# Reading a minibinder's interface, one variant at a time

The starting design is a helical minibinder of 64 residues, modelled against a bacterial ubiquitin-like domain-containing protein.

Starting design: MSLMELVKRLKELEESGKIDLDELKKLYKEIEKMLKREKYSEDYINYVVKQIKKRIKEIEKKLQ

Target: MRNIEPLDITATDVTGQNVVNVNALDREMTVRELLESLVPRMRLPPMGNGGRPLTYQARLEREGRHLHSSEVVGEALQTSDRIMLQPTIEAGGC

This is the structural model for those sequences.
Amino acid sequence: MRNIEPLDITATDVTGQNVVNVNALDREMTVRELLESLVPRMRLPPMGNGGRPLTYQARLEREGRHLHSSEVVGEALQTSDRIMLQPTIEAGGC
Amino acid sequence: MSLMELVKRLKELEESGKIDLDELKKLYKEIEKMLKREKYSEDYINYVVKQIKKRIKEIEKKLQ
Repeated sequence: MRNIEPLDITATDVTGQNVVNVNALDREMTVRELLESLVPRMRLPPMGNGGRPLTYQARLEREGRHLHSSEVVGEALQTSDRIMLQPTIEAGGC
Repeated sequence: MSLMELVKRLKELEESGKIDLDELKKLYKEIEKMLKREKYSEDYINYVVKQIKKRIKEIEKKLQ
């Protein structure tokens, strides 16, 4: 049986003003699933130009990198990690 | 010069322990200009500007 300790993280927006603490994350979920739950919870804008949904990415502060959406939360994050959510800009715009 | 660089400068300013409100306002204006230049959605820019204004009001109250 795997030792299941709580995975607690902090998520912020780019300004640092919108802070959400996420307790007891499911270690088996993907980063994509985490972000899909965080966007409404943080009241981030869900829609971009032309009514298309915004796609958000997370930047992991400890490693200074953006998380890939398919990464598994329990493998990518440690308790007390801080991530920052920002929208991605698709290459088709410029 | 990216959003991440502006966010980093914002965090460094706040971590200095001496928040210069005028410099903070300048950084926030740079963030807004960059978001518009990078063609971020209007809804997202409005969200960011709202958060910035909220932070400025909080700091102004503390300086009273």

On the binder's first helix, Met4 and Val7 rest against a target patch made of Val14, Arg59 and Met84, while Lys11 forms a salt bridge with target Glu61. In the loop before the third helix, Tyr40 meets target Pro87 and Ile89, and Ser41 meets target Gly48. The third helix lays Tyr44, Tyr47, Gln51 and Arg55 across several target loops.

Every structure and effect described here rests on a computed prediction of the interface, not a measurement. Each variant is built from the baseline, the best design so far, and compared with it. Substitutions are always in the binder.

## Along the third helix

Asp43, near the start of this helix, only grazes target Pro45 and Met47. Is Asp43Ser harmful or helpful to the complex?

Result: Helpful, in the prediction, and it joins the baseline. Ser43 hydrogen-bonds to the backbone of target Met47, and the backbone of binder Glu42 gains a hydrogen bond to target Asn49. A serine hydroxyl can donate a hydrogen bond where a charged aspartate cannot, which probably suits this loop.

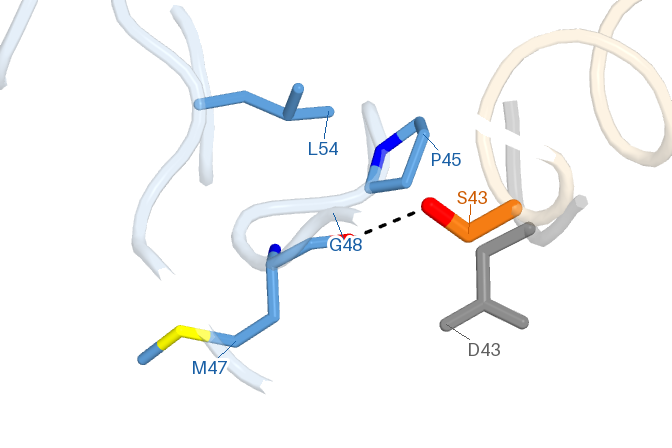
Asp43Ser, with the old side chain in gray, the new one in orange, and target Pro45, Met47, Gly48 and Leu54 in blue. Throughout, dashed lines are the polar contacts of just the one model drawn; a bond that most other predictions lack is treated as absent in the text.

Ile52 has no consistent contact with the target. Is Ile52Met any cause for worry?

Result: No, it should enhance binding, and it is carried forward. Met52 brushes target Thr15, and binder Glu14 gains a hydrogen bond to target Gln17. Methionine's longer, more flexible side chain may help, though so light a contact explains little.

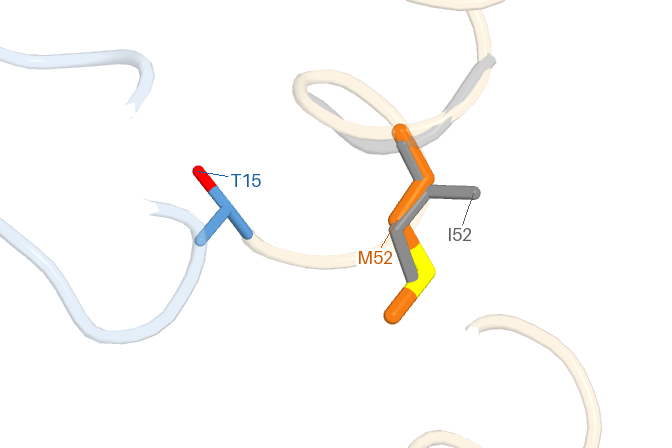
Ile52Met beside target Thr15.

Gln51 lies against target Thr15, while Arg55 leans on target Gln17 and Glu58 just reaches it. Do Gln51Glu, Arg55Glu and Glu58Ala together weaken or strengthen binding?

Result: They weaken predicted binding, so the baseline stands. Glu51 puts a negative charge near target Asp13, Glu55 still meets target Gln17, and Ala58 makes no lasting contact. A hydrogen bond that the baseline has between binder Tyr40 and target Gln86 also disappears. Charge repulsion is a plausible cause, but the three substitutions are not separated here.

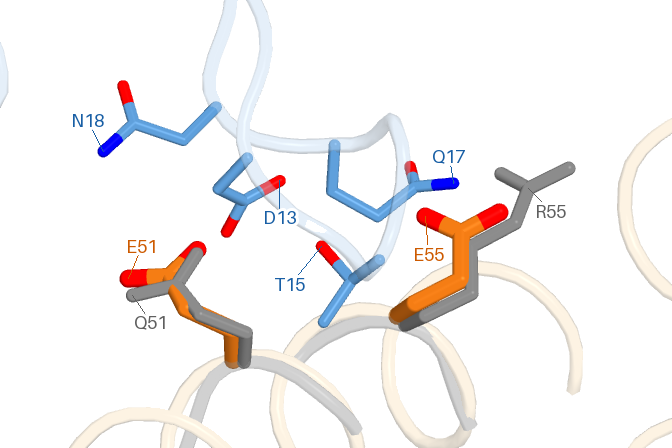
Gln51Glu and Arg55Glu with target Asp13, Thr15, Gln17 and Asn18.

Glu58 sits at the fringe of the interface, skimming target Gln17. What does Glu58Gly do to affinity?

Result: It leaves computed affinity about the same and is not kept. Gly58 has no regular partner, and the hydrogen bond from binder Glu14 to target Gln17 is lost, suggesting that neither contact matters much.

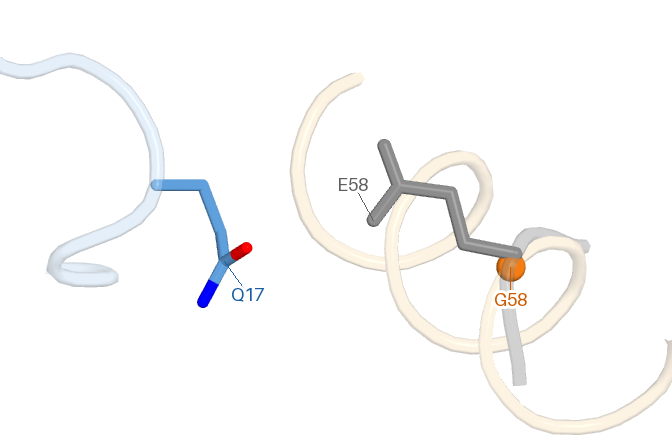
Glu58Gly near target Gln17.

Back at Gln51, the contact is with target Thr15. Is binding diminished in the Gln51Met variant?

Result: No, it is predicted to be much the same, and the baseline keeps glutamine. Met51 touches target Thr15, Gln17 and Asn18. These neighbours are polar, which may be why more contact from a nonpolar side chain brings no gain.

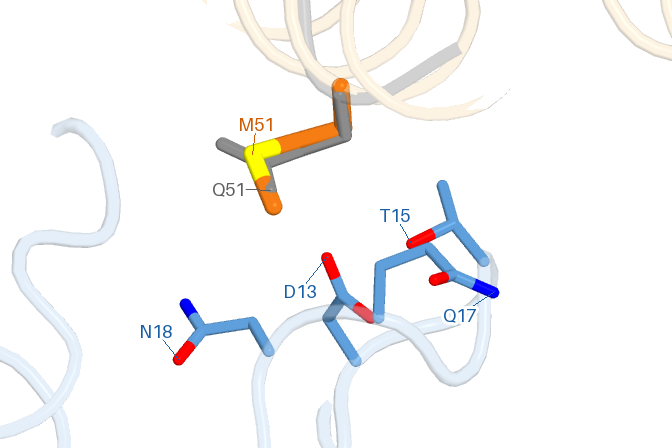
Gln51Met among target Asp13, Thr15, Gln17 and Asn18.

## Where the loop meets the third helix

Ser41 sits against target Gly48. Does Ser41Thr help or harm the complex?

Result: It harms the modelled complex, and serine stays. Thr41 touches target Gly48, Asn49 and Leu54, so additional contacts are not automatically useful. Its extra methyl group may crowd a spot where the two loops come close.

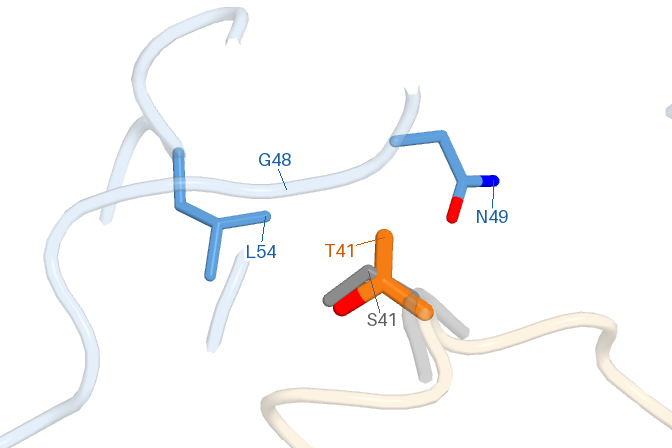
Ser41Thr with target Gly48, Asn49 and Leu54.

Ser43 hydrogen-bonds to the backbone of target Met47. Should we be concerned about Ser43Gly?

Result: Yes, binding is predicted to worsen, and the variant is dropped. Gly43 loses that bond and only skims target Pro45. Since serine beats both aspartate and glycine, its hydroxyl probably matters more than its small size, although glycine may also loosen the helix.

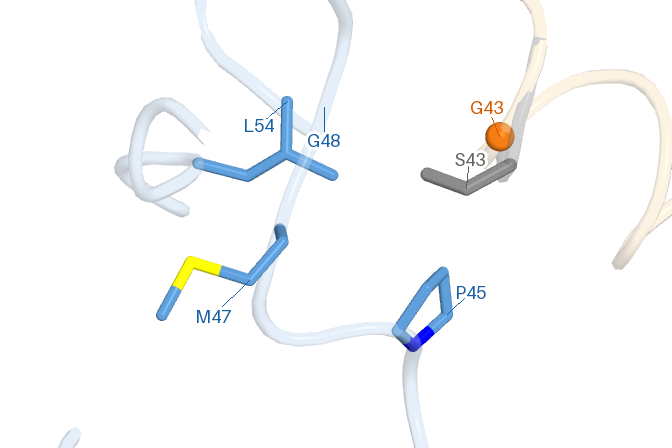
Ser43Gly with target Pro45, Met47, Gly48 and Leu54.

## The first helix and the loop

Val7 nestles against target Val14 and Met84. Tyr40 hydrogen-bonds to target Gln86 and rests on target Pro87 and Ile89, while Glu58 grazes target Gln17. Do Val7Leu, Tyr40Phe and Glu58Gly strengthen or weaken binding?

Result: They weaken it greatly in the prediction, and none is kept. Leu7 retains valine's partners, Phe40 retains the ring contacts without the hydrogen bond, and Gly58 is out of contact. Glu58Gly is neutral alone, so suspicion falls on the bulkier leucine, the missing hydroxyl or the combination.

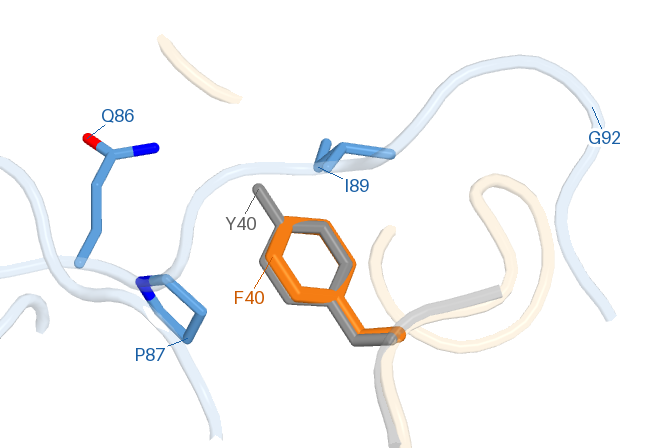
Tyr40Phe with target Gln86, Pro87, Ile89 and Gly92.

Met4 lies across Arg59 and Met84 on the target's strands. What does Met4Gly do to affinity?

Result: It sharply reduces predicted affinity, leaving the baseline unchanged. Gly4 holds neither contact. Removing the side chain likely leaves this patch uncovered, and glycine is also a poor helix former.

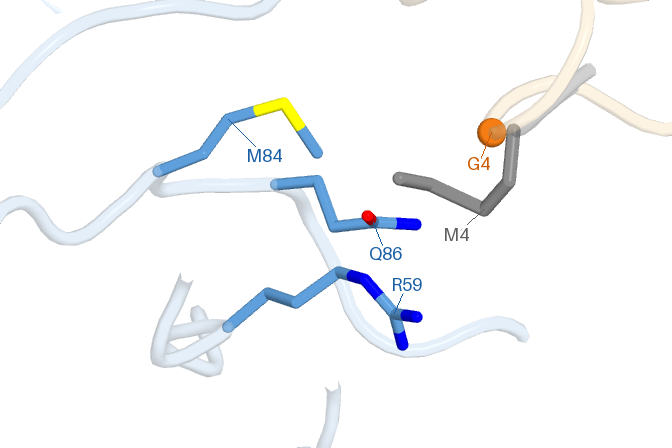
Met4Gly facing target Arg59, Met84 and Gln86.

Leu10 presses against target Thr15. Is binding diminished in the Leu10His variant?

Result: Yes, modelled binding is diminished, so leucine remains. His10 still meets target Thr15, but two hydrogen bonds vanish: binder Glu14 to target Gln17, and binder Tyr40 to target Gln86. A polar ring in place of leucine may subtly shift how the binder sits.

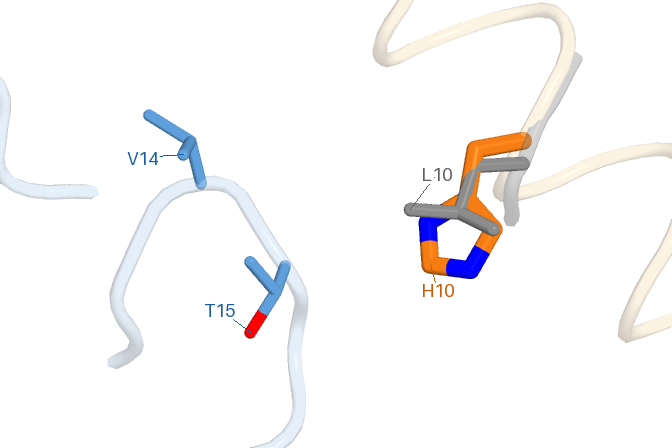
Leu10His beside target Val14 and Thr15.

## The early turns of the third helix

Glu42 hydrogen-bonds through its backbone to target Asn49. Is Glu42Gln harmful or helpful?

Result: Neither; it is computed to be roughly neutral and is not adopted. Gln42 makes the same bond, as is reasonable for an interaction that does not use the side chain.

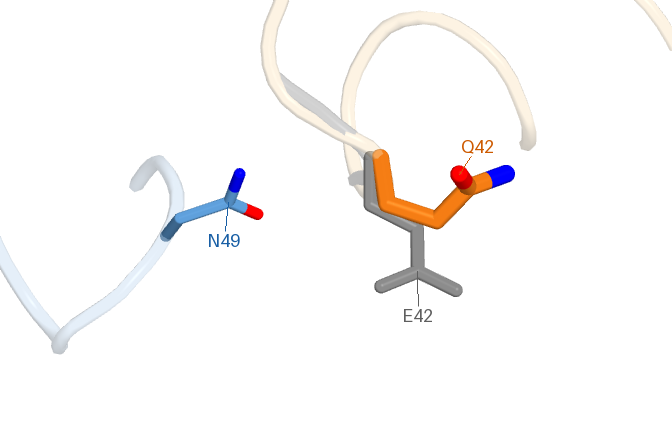
Glu42Gln next to target Asn49.

Tyr47 hydrogen-bonds to target Asp13 and Asn18 and lies against target Asp13, Leu44 and Pro45. Is there reason to worry about Tyr47Leu?

Result: Yes, predicted binding is far worse, and tyrosine stays. Leu47 finds no stable contact, and the binder settles on the target in a different position. Leucine lacks both the reach of the ring and its hydroxyl, so the substitution seems to remove an anchor.

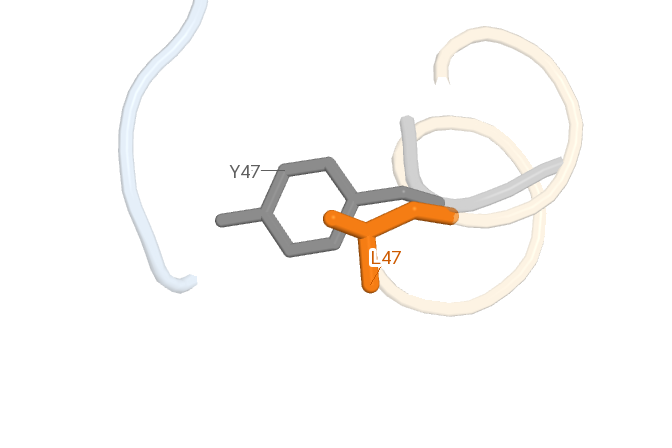
Tyr47Leu, with the earlier binder superimposed on the variant's placement.

## Across both helices and the loop

Leu3, on the first helix, lightly touches target Gln86. Does Leu3Glu weaken or strengthen binding?

Result: It weakens computed binding and is set aside. Glu3 gains a hydrogen bond to target Gln86, so the contacts do not explain the loss. One possibility is that drawing a charged group partly out of water costs more than the bond repays.

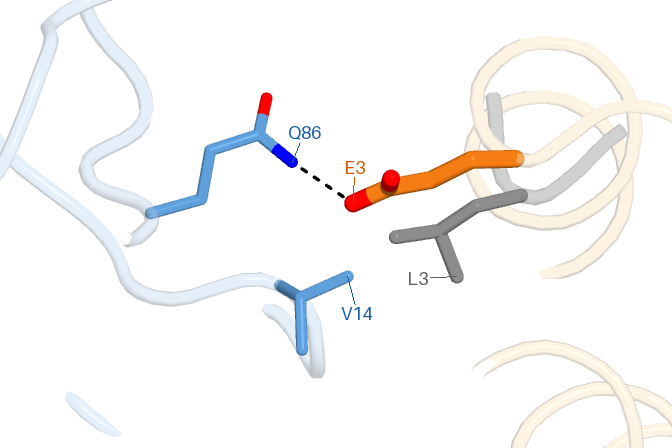
Leu3Glu with target Val14 and Gln86.

In the loop, Ser41 still rests on target Gly48. What happens to affinity with Ser41Lys?

Result: Predicted affinity falls steeply, and the variant is discarded. The binder can no longer be placed reliably, so its new contacts are unknown. With threonine also unfavorable, a shortage of room at this position is a reasonable inference.

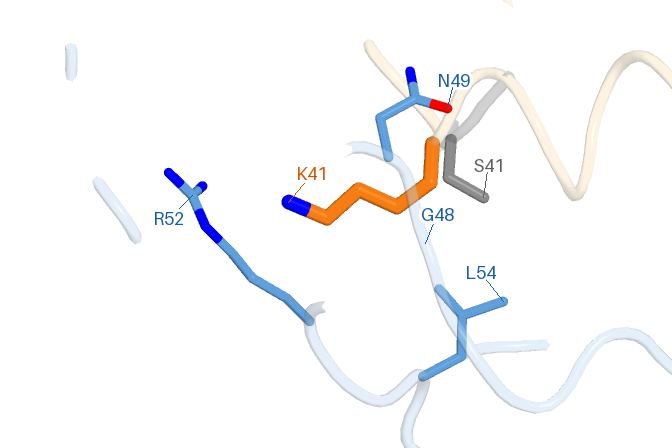
Ser41Lys with target Gly48, Asn49, Arg52 and Leu54.

On the third helix, Tyr47 spans target Asp13, Asn18, Leu44 and Pro45, Val48 touches target Val14, and Gln51 touches target Thr15. Is binding diminished by Tyr47Leu, Val48Arg and Gln51Arg together?

Result: Yes, it is predicted to be greatly diminished, and the baseline holds. No trustworthy arrangement of the complex emerges. Tyr47Leu is very damaging alone and could account for this. The arginines do not rescue it, but their own effects are unknown.

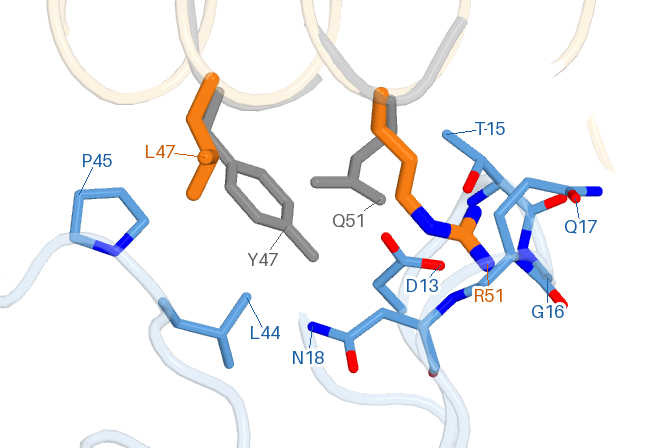
Tyr47Leu and Gln51Arg, overlaid on the baseline's placement, with target residues including Asp13, Thr15, Asn18 and Pro45.

Met4 covers target Arg59 and Met84. Tyr40 bonds to target Gln86 and touches target Pro87 and Ile89, while Tyr44 meets target Pro45 and Pro87. Are Met4Tyr, Tyr40Asn and Tyr44Phe together harmful or helpful?

Result: Helpful, by prediction, and all three enter the baseline. Tyr4 keeps methionine's partners and adds target His66 and Gln86, hydrogen-bonding to both. Asn40 touches only target Ile89, while Phe44 keeps both prolines and adds target Tyr56 and Gln86. Tyr4 may make up for the hydrogen bond lost at position 40, but no single substitution can be given the credit.

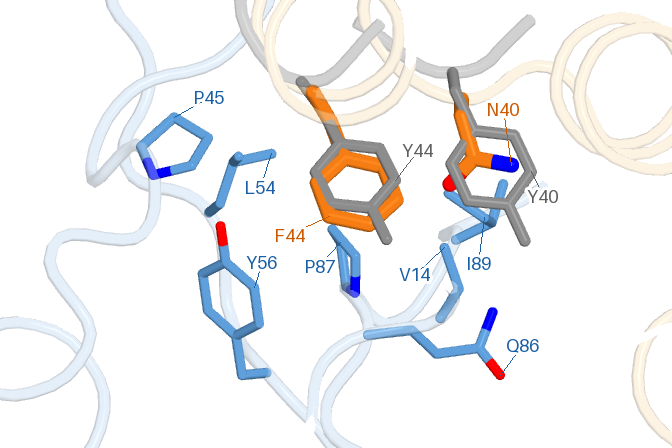
Tyr44Phe and Tyr40Asn with target residues including Pro45, Tyr56, Gln86, Pro87 and Ile89.

Glu15, on the first helix, has no lasting target contact, whereas Ser41 meets target Gly48 and Val48 meets target Val14. Should Glu15Gln, Ser41Ala and Val48Ser worry us?

Result: Yes, binding is expected to be far worse, and none is carried forward. The binder's placement is too uncertain to read contacts from. Losing the hydroxyl at position 41 or the nonpolar contact at position 48 could be responsible, though none of the three substitutions is tested alone.

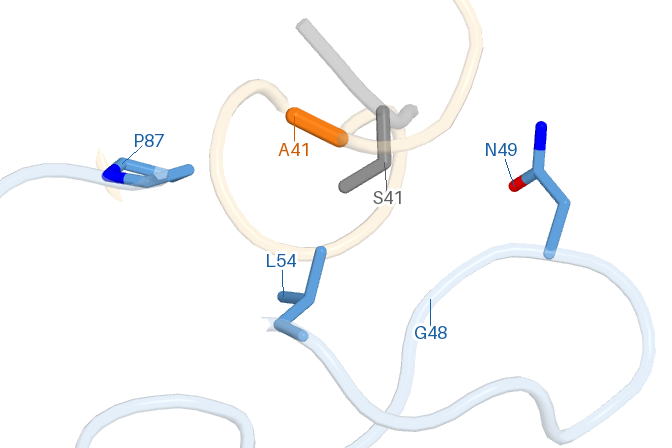
Ser41Ala with target Gly48, Asn49, Leu54 and Pro87.

## The whole interface

The best design combines Met4Tyr, Tyr40Asn, Asp43Ser, Tyr44Phe and Ile52Met. Its interface is modelled with confidence, and its predicted binding is far better than that of the starting design.

Final design: MSLYELVKRLKELEESGKIDLDELKKLYKEIEKMLKREKNSESFINYVVKQMKKRIKEIEKKLQ

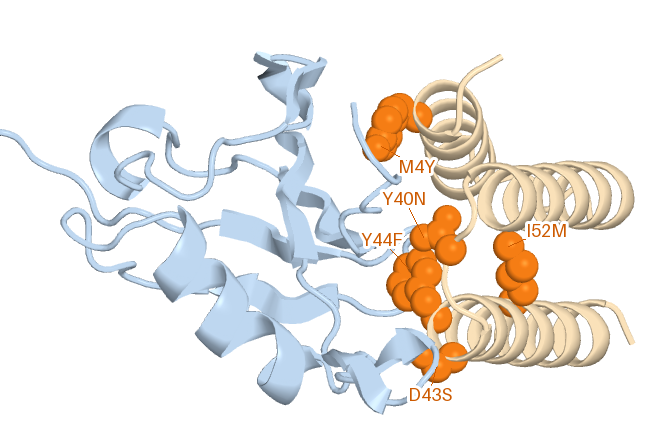
The final complex, with the target in pale blue, the binder in pale orange, and side chains that differ from the start as orange spheres.

The predictions favor large side chains at two binder positions. At 47, tyrosine links target Asp13 and Asn18 with the target loop at Leu44 and Pro45. At 4, methionine or tyrosine covers target Arg59 and Met84, with tyrosine also reaching target His66 and Gln86. Around these, the best design places an aromatic ring at 44 against the target's prolines, valines at 7 and 48 against target Val14, and leucine at 10 and methionine at 52 against target Thr15.

Beside the target loop from Met47 to Asn49, the predictions favor small polar side chains, with serine the best residue tried at both binder positions 41 and 43. There is more latitude at binder positions 42, 51 and 58, which tolerate glutamine, methionine and glycine respectively.

The same predictions argue against glycine at binder position 4 or 43, bulkier residues at 41, leucine at 47, histidine at 10 and glutamate at 3. More tentatively, they favor keeping negative charge away from target Asp13.